# Mutating a minibinder against a Brassicaceae X8 domain-containing protein

A phenylalanine projects from a helix of the target, an X8 domain-containing protein from Brassicaceae, and offers its aromatic ring to a helical minibinder of 91 residues.

Target sequence: MAKTHICLSLIILLYIISEGSFMRVNAQGQKEWCVAKPSSSTEELFNNLNYACSIIDCQIISKGGACYSLDNLYNLASVAMNLYYQAAGRHYWNCNFGGSGLIAITDPSYGNCIYEFRK

Starting binder: SAYRDVAMLMELMLLLIEEAKDTPGKRREFQTMVRSLIPWARQMGRLYRDDEEIRRAIRRFLRRLLARAEESGDEELAGDREAIRELIGEV

The predicted pose of the binder on its target:
């Protein structure tokens, strides 16, 4: 009796959420970005930056770009890794970077530095 | 274009190198960056071996990298400086 009531309540709550704004968010799919893991070493970050920028246009992290920051290699590498990830089609393996990449579901943009997202 | 992208990246790398070289406490980062750029430049030279303009840009980049390593006075980079000199002749 109590178990059945609790289960029905959870199902009804999920149904209500699905009919409301939560369902619309899920139906539209979740945006995903690639950033470096917080534990990434300087060597990993620098190598990832070089690899990604050898393939995609990194003007946004270069001098004059909105994401230019010489004192924050972590953010430079993450912006570059995400550009590569978005350009390659957002397959999970495109964010691997030898195990140093992390899929983010929260927009990592900050200030004028907008991380790209491609549908 | 490939040239614009490669040139822009090389300029960014040299700016990062300079910032690390001139910042107290970033000696390890500076060494890591110098060492990492040697195999990278070798690979870029192989990838663009048929593009004389990009190869010339890579050689200029390597000479600027070498200058930074020499200006640092870092004895731990002596072997790396030798490797850079050799690579300039290979690209």
């Amino acid at each position: 009796m109590a178990k059945t009531h609790i289960c029905l309540s959870l199902i009804i709550l999920l149904y209500i959420i699905s009919e409301g704004s939560f369902m619309r968010v899920n139906a539209q799919g979740q945006k995903e970005w690639c950033v470096a893991k917080p534990s990434s070493s300087t060597e990993e970050l620098f190598n990832n930056l070089n690899y990604a920028c050898s393939i995609i246009d990194c003007q946004i992290i270069s001098k004059g770009g909105a994401c230019y920051s010489l004192d924050n290699l972590y953010n430079l590498a993450s912006v570059a890794m995400n550009l590569y990830y978005q350009a390659a089609g957002r397959h999970y393996w495109n964010c691997n970077f030898g195990g140093s990449g992390l899929i983010a579901i929260t927009d990592p943009s900050y200030g004028n530095c907008i991380y790209e997202f491609r549908k | 274009s490939a040239y614009r992208d490669v040139a822009m990246l090389m300029e960014l790398m040299l700016l990062l190198i300079e910032e690390a070289k001139d910042t107290p406490g970033k000696r390890r980062e500076f060494q890591t960056m110098v060492r990492s750029l040697i195999p990278w430049a070798r690979q870029m030279g192989r990838l663009y071996r048929d593009d004389e303009e990009i190869r010339r840009a890579i050689r200029r980049f390597l000479r600027r990298l070498l200058a930074r390593a020499e200006e640092s006075g870092d004895e731990e980079l002596a072997g790396d400086r030798e490797a850079i000199r050799e690579l300039i002749g290979e690209v």

That residue is Phe46, and Met33, Ser36 and Leu37 on the binder's second helix gather around it. The binder's first helix lies alongside, reaching from target Asp57 to target Leu70.

The structures and the effect of every mutation are inferred from computer predictions, not from measurements. Each mutant is built on and compared with the incumbent, the best design so far.

## M33W

On this binder, M33W is predicted to make binding far looser. Met33, on the second helix, rests against target Phe46, and with tryptophan there the binder cannot be placed reliably. The rigid double ring is probably a poor fit for a space that suits slender, flexible methionine. Met33 stays.

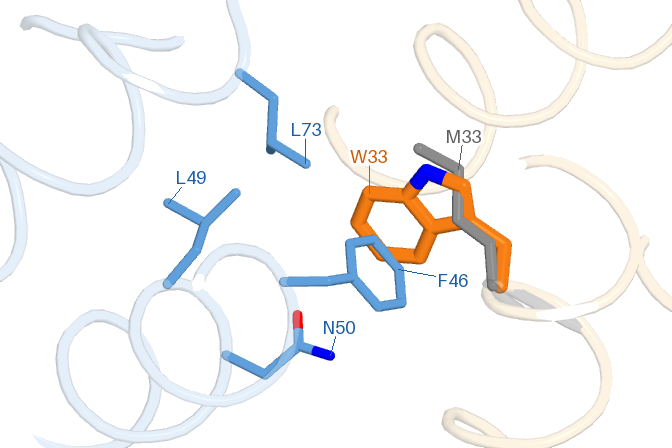
M33W laid onto the incumbent's pose, with the old side chain gray, the new one orange, and target Phe46, Leu49, Asn50 and Leu73 blue. Only one of the repeated predictions is pictured each time, with dashes for its possible hydrogen bonds; some don't hold up in repeat predictions, and the text doesn't count them.

## S36Y

Incorporating S36Y is expected to reduce affinity sharply. Binder Ser36 sits a turn beyond Met33 and also touches target Phe46, while the tyrosine mutant has no convincing bound arrangement. Aromatic rings can pair well, but they need room, which this position may lack. Serine is kept.

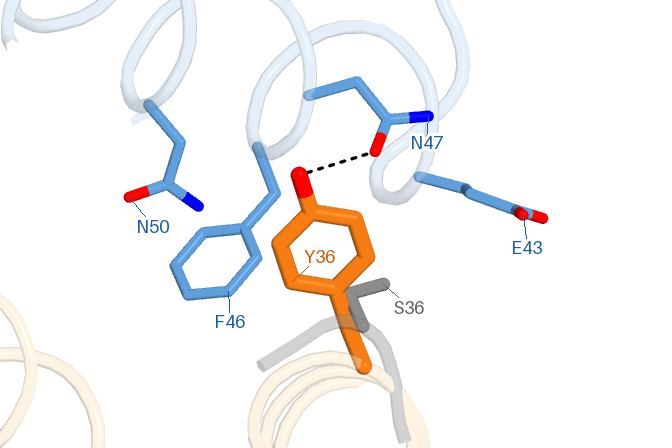
S36Y beside target Glu43, Phe46, Asn47 and Asn50.

## D5L

One would expect the D5L mutant to bind far more weakly than the incumbent. Asp5, on the first helix, lies close to target Asp57, and leucine removes that pairing of negative charges. Yet the modelled complex becomes uncertain, a result the contacts do not explain. The mutation is dropped.

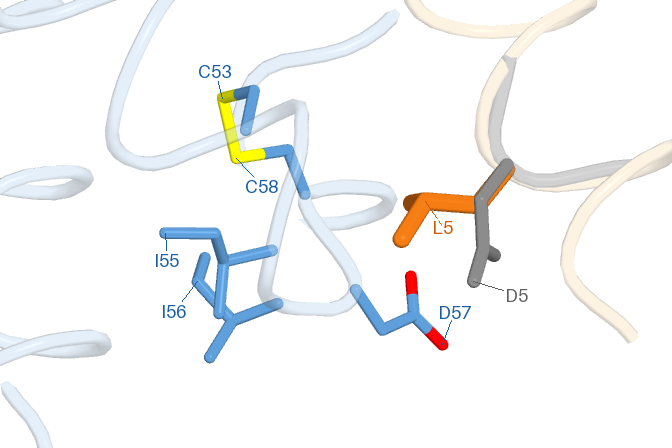
D5L laid onto the incumbent's pose, near target Cys53, Ile55, Ile56, Asp57 and Cys58.

## E86R

For the E86R mutant, predicted affinity holds about steady. Position 86 is on the binder's fourth helix, where neither glutamate nor arginine makes lasting contact with the target. The charge reversal is presumably too remote to matter, and the incumbent stands.

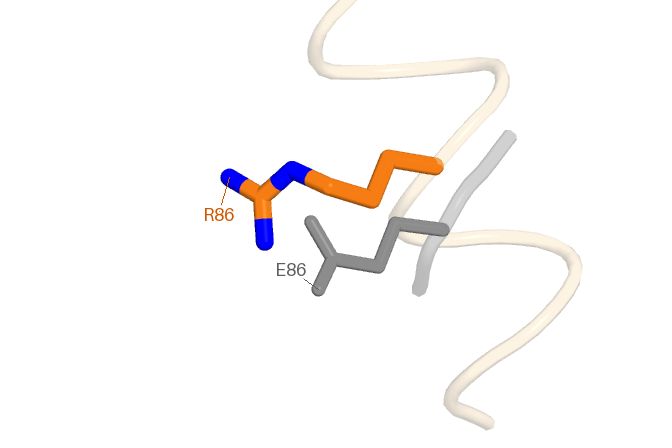
E86R, with no target residue near enough to be drawn.

## M8H

On this prediction, M8H would make binding weaker. Met8, on the first helix, lies across target Cys58, Gln59 and Ser62, whereas the mutant has no dependable placement. Histidine is more polar and less pliable, and may be unable to follow the same surface. Met8 is retained.

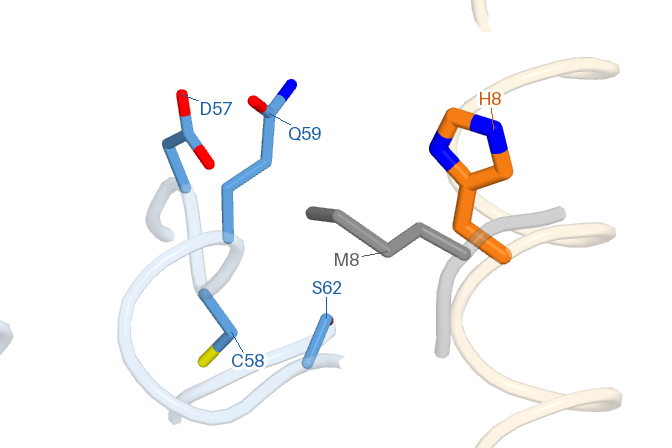
M8H next to target Asp57, Cys58, Gln59 and Ser62.

## K26Y

With K26Y, the binder is predicted to hold the target far more loosely. Lys26 sits in a binder loop and only grazes target Asp71, yet tyrosine leaves the binding mode in doubt. Lost charge attraction or an altered loop could contribute, but so slight a contact does not account for so large an effect. Lysine stays.

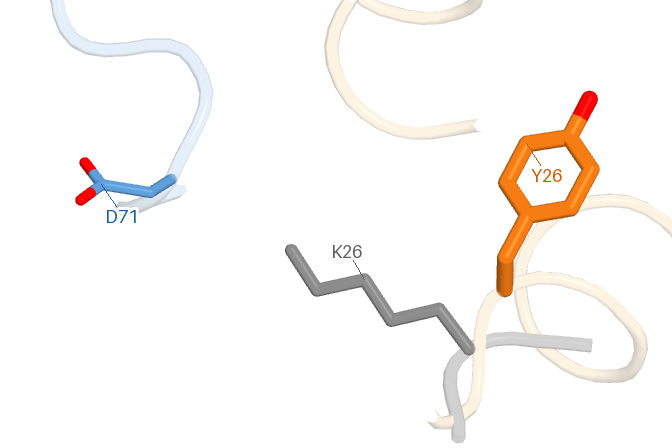
K26Y laid onto the incumbent's pose, near target Asp71.

## E29D

Incorporating E29D is predicted to boost affinity greatly. Glu29, on the second helix, leans on target Thr42, and aspartate keeps that contact while adding a hydrogen bond to it. The charge is unchanged, so the likely benefit is geometric: a side chain one carbon shorter seems to put the carboxylate where the threonine can use it. This mutant becomes the incumbent.

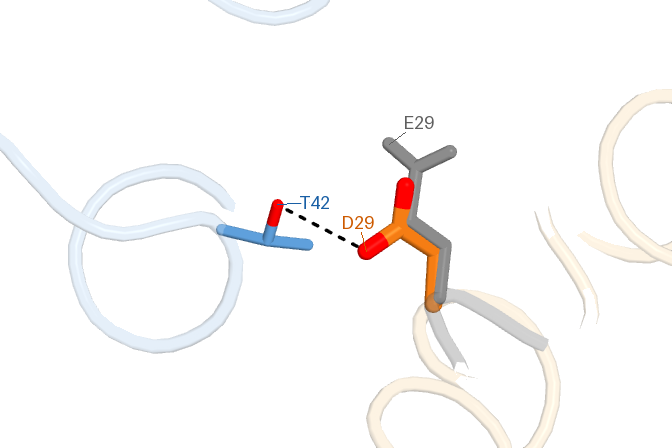
E29D beside target Thr42.

## L15V

One would expect the L15V mutant to bind much more weakly than the new incumbent. Leu15, on the first helix, meets target Leu70, and with valine no trustworthy complex emerges. Valine is still hydrophobic, but it may be too short to reach, and its branching next to the backbone suits a helix less well. It is not adopted.

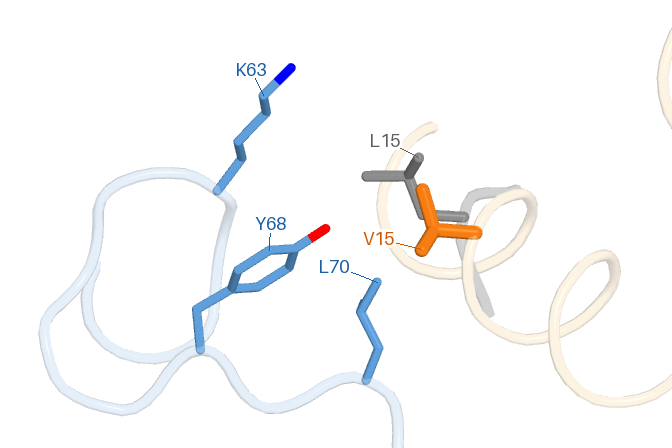
L15V facing target Lys63, Tyr68 and Leu70.

## L15E

For the L15E mutant, computed affinity improves. Glutamate preserves leucine's contact with target Leu70, and it also rests against target Tyr68 and forms a hydrogen bond with it. Taken with the valine result, this suggests that the position rewards reach, with a carbon stem for packing and a polar tip for the tyrosine. L15E joins E29D in the incumbent.

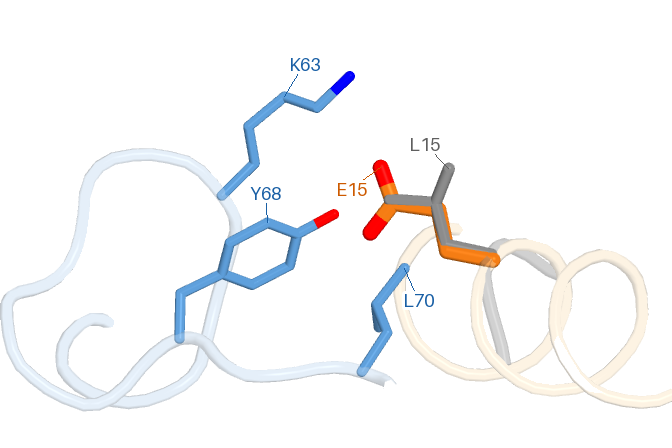
L15E facing target Lys63, Tyr68 and Leu70.

## M33T

On this prediction, M33T would make binding far weaker. A short, polar, branched residue replaces the methionine that lies against target Phe46, and the binder's position becomes uncertain. Since both tryptophan and threonine fare badly, the site appears to depend on methionine's particular length and flexibility. Met33 remains.

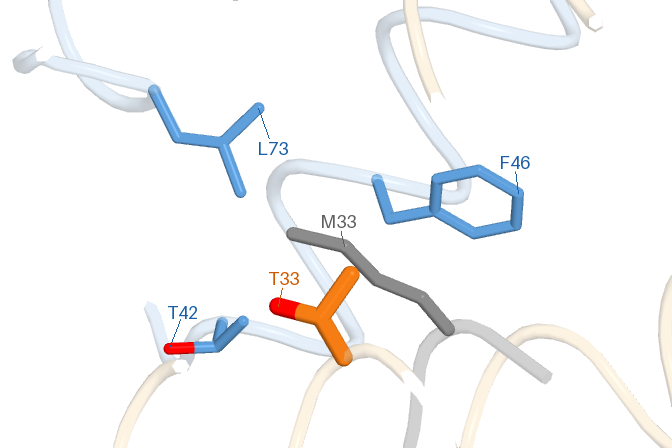
M33T among target Thr42, Phe46 and Leu73.

## E19Y

On this binder, E19Y is modelled as tightening binding. Glu19, on the first helix, touches target Leu70, while tyrosine covers both Leu70 and the neighboring Asp71. The gain could come from broader packing, from removing a negative charge near that aspartate, or from both. E19Y is carried forward.

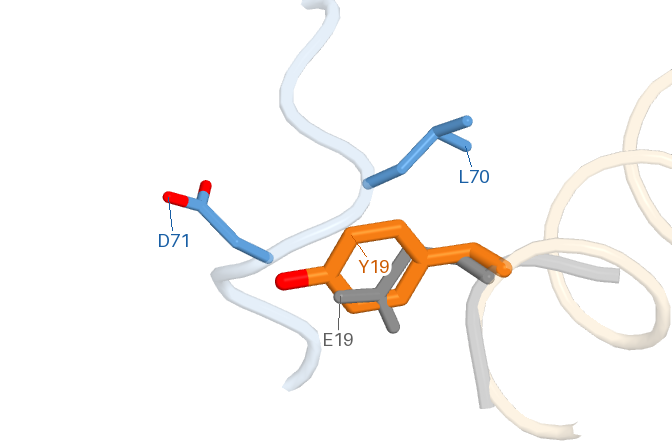
E19Y beside target Leu70 and Asp71.

## D5R

Incorporating D5R is expected to raise affinity. Where binder Asp5 faced the like charge of target Asp57, arginine hydrogen-bonds to the backbone of target Ser54 and lies along Ser54, Ile55 and Ile56. Binder Arg4 now forms a salt bridge with Asp57, and binder Leu9 and Met44 both gain contact with Ser54.

Leucine also removed the charge and fared badly, although in an earlier incumbent, so relief of repulsion is probably only part of the explanation. D5R enters the incumbent.

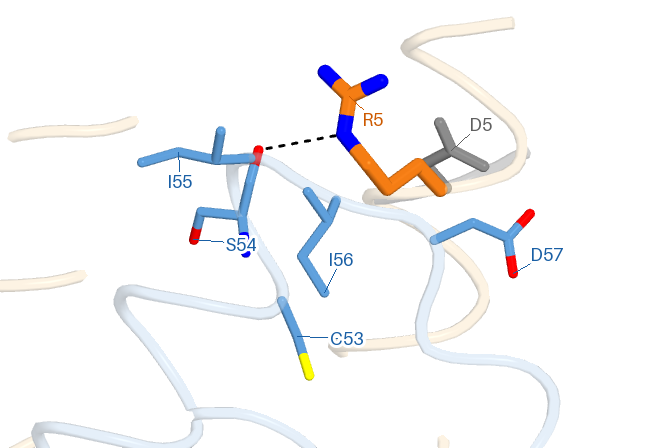
D5R along target Cys53, Ser54, Ile55, Ile56 and Asp57.

## L37Y

One would expect the L37Y mutant to bind more weakly than the incumbent. Leu37, on the second helix, presses on target Phe46, but tyrosine gives up that contact and merely brushes target Asn50. Binder Ser36 loses touch with Phe46 too, suggesting that the larger ring disturbs the packing around the phenylalanine. Leucine is kept.

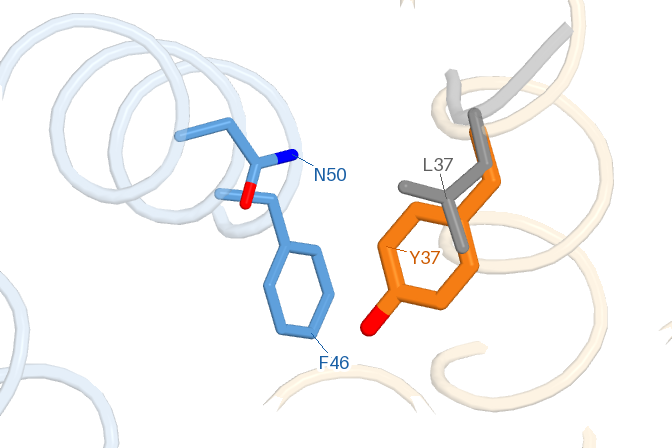
L37Y near target Phe46 and Asn50.

## Y19K

For the Y19K mutant, predicted affinity is about unchanged. Lysine still touches target Leu70 but no longer rests on Asp71, and binder Met44 loses its contact with target Ser54. The ring therefore seems dispensable, and the earlier gain at position 19 may owe more to removing glutamate's charge. The incumbent keeps Tyr19.

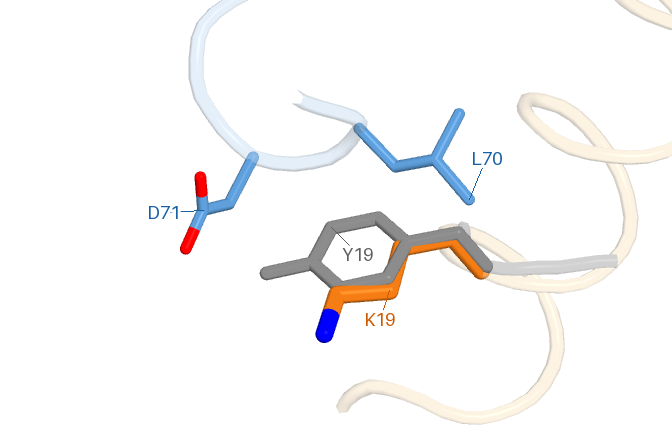
Y19K beside target Leu70 and Asp71.

## M13S

On this prediction, M13S would make little difference to binding. In the incumbent, Met13 on the first helix lies against target Asn50, whereas serine only skims Asn50 and Phe46. Binder Leu12 gains contact with target Leu49, while binder Met8 parts from target Gln59, and binder Leu9 and Met44 from target Ser54. The interface apparently absorbs these shifts, but with no clear gain Met13 stays.

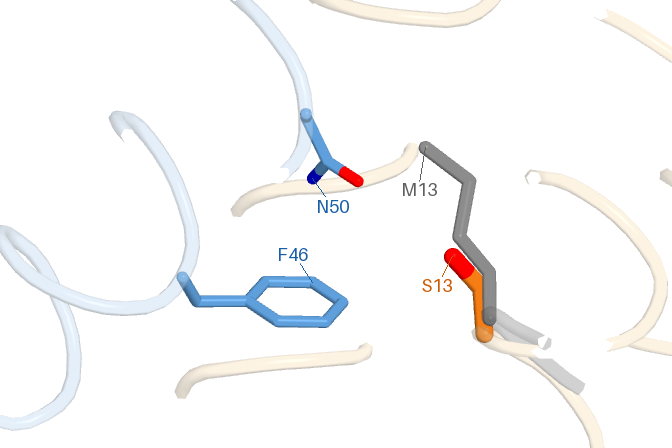
M13S near target Phe46 and Asn50.

## R5I

With R5I, the binder is predicted to hold the target much as the incumbent does. Isoleucine keeps contact with target Ser54 and Ile56 but gives up Ile55 and the backbone hydrogen bond, while binder Met8 gains contact with target Asp57. Neither arginine's charge nor its hydrogen bond appears essential, although Arg5 is retained.

The contacts do not explain why isoleucine is tolerated when leucine was not. The two sit in different backgrounds, so the intervening mutations may have made this position more forgiving.

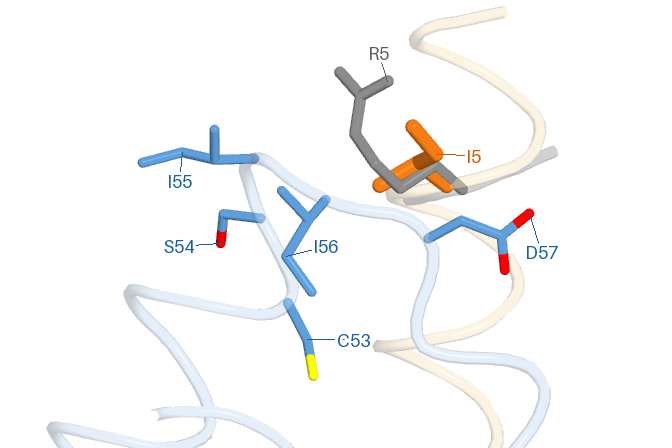
R5I along target Cys53, Ser54, Ile55, Ile56 and Asp57.

## D5R, L15E, E19Y and E29D together

The best design overall carries these four mutations. It is predicted to bind far more strongly than the starting binder, and its interface is modelled with confidence.

Final binder: SAYRRVAMLMELMLELIEYAKDTPGKRRDFQTMVRSLIPWARQMGRLYRDDEEIRRAIRRFLRRLLARAEESGDEELAGDREAIRELIGEV

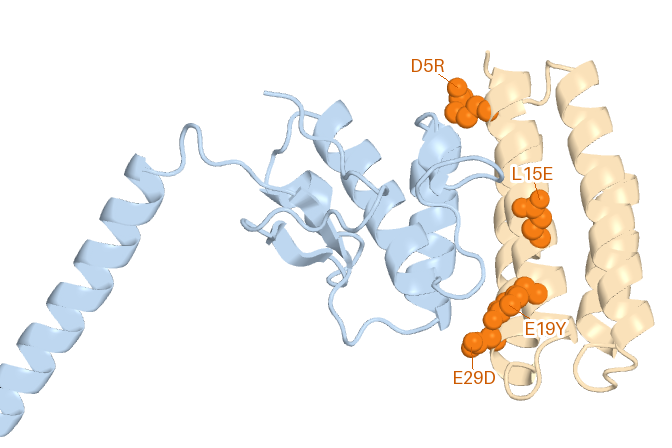
The final complex, with the target pale blue, the binder pale orange, and the side chains from D5R, L15E, E19Y and E29D as orange spheres.

## What this target wants from a binder

On the binder's second helix, the predictions favor a close fit around target Phe46, with flexible Met33, small Ser36 and aliphatic Leu37. They also favor a short acidic residue at position 29, where aspartate hydrogen-bonds to target Thr42 and gives the largest predicted gain.

On the first helix, they favor methionine over histidine at position 8, and a glutamate at 15 that reaches both Tyr68 and Leu70 of the target. Positions 5 and 19, near target Asp57 and Asp71, do best without a negative charge. In the later designs, arginine or isoleucine serves at 5, and tyrosine or lysine at 19. Binder Leu12, Leu16 and Trp40 also line the interface but are untested, while positions 13 and 86 tolerate the mutations tried.

The predictions argue against bulky aromatics at binder positions 33, 36 and 37, and against short, branched side chains at 15 and 33. They also warn against tyrosine at loop position 26 and, at least in the starting binder, leucine at 5.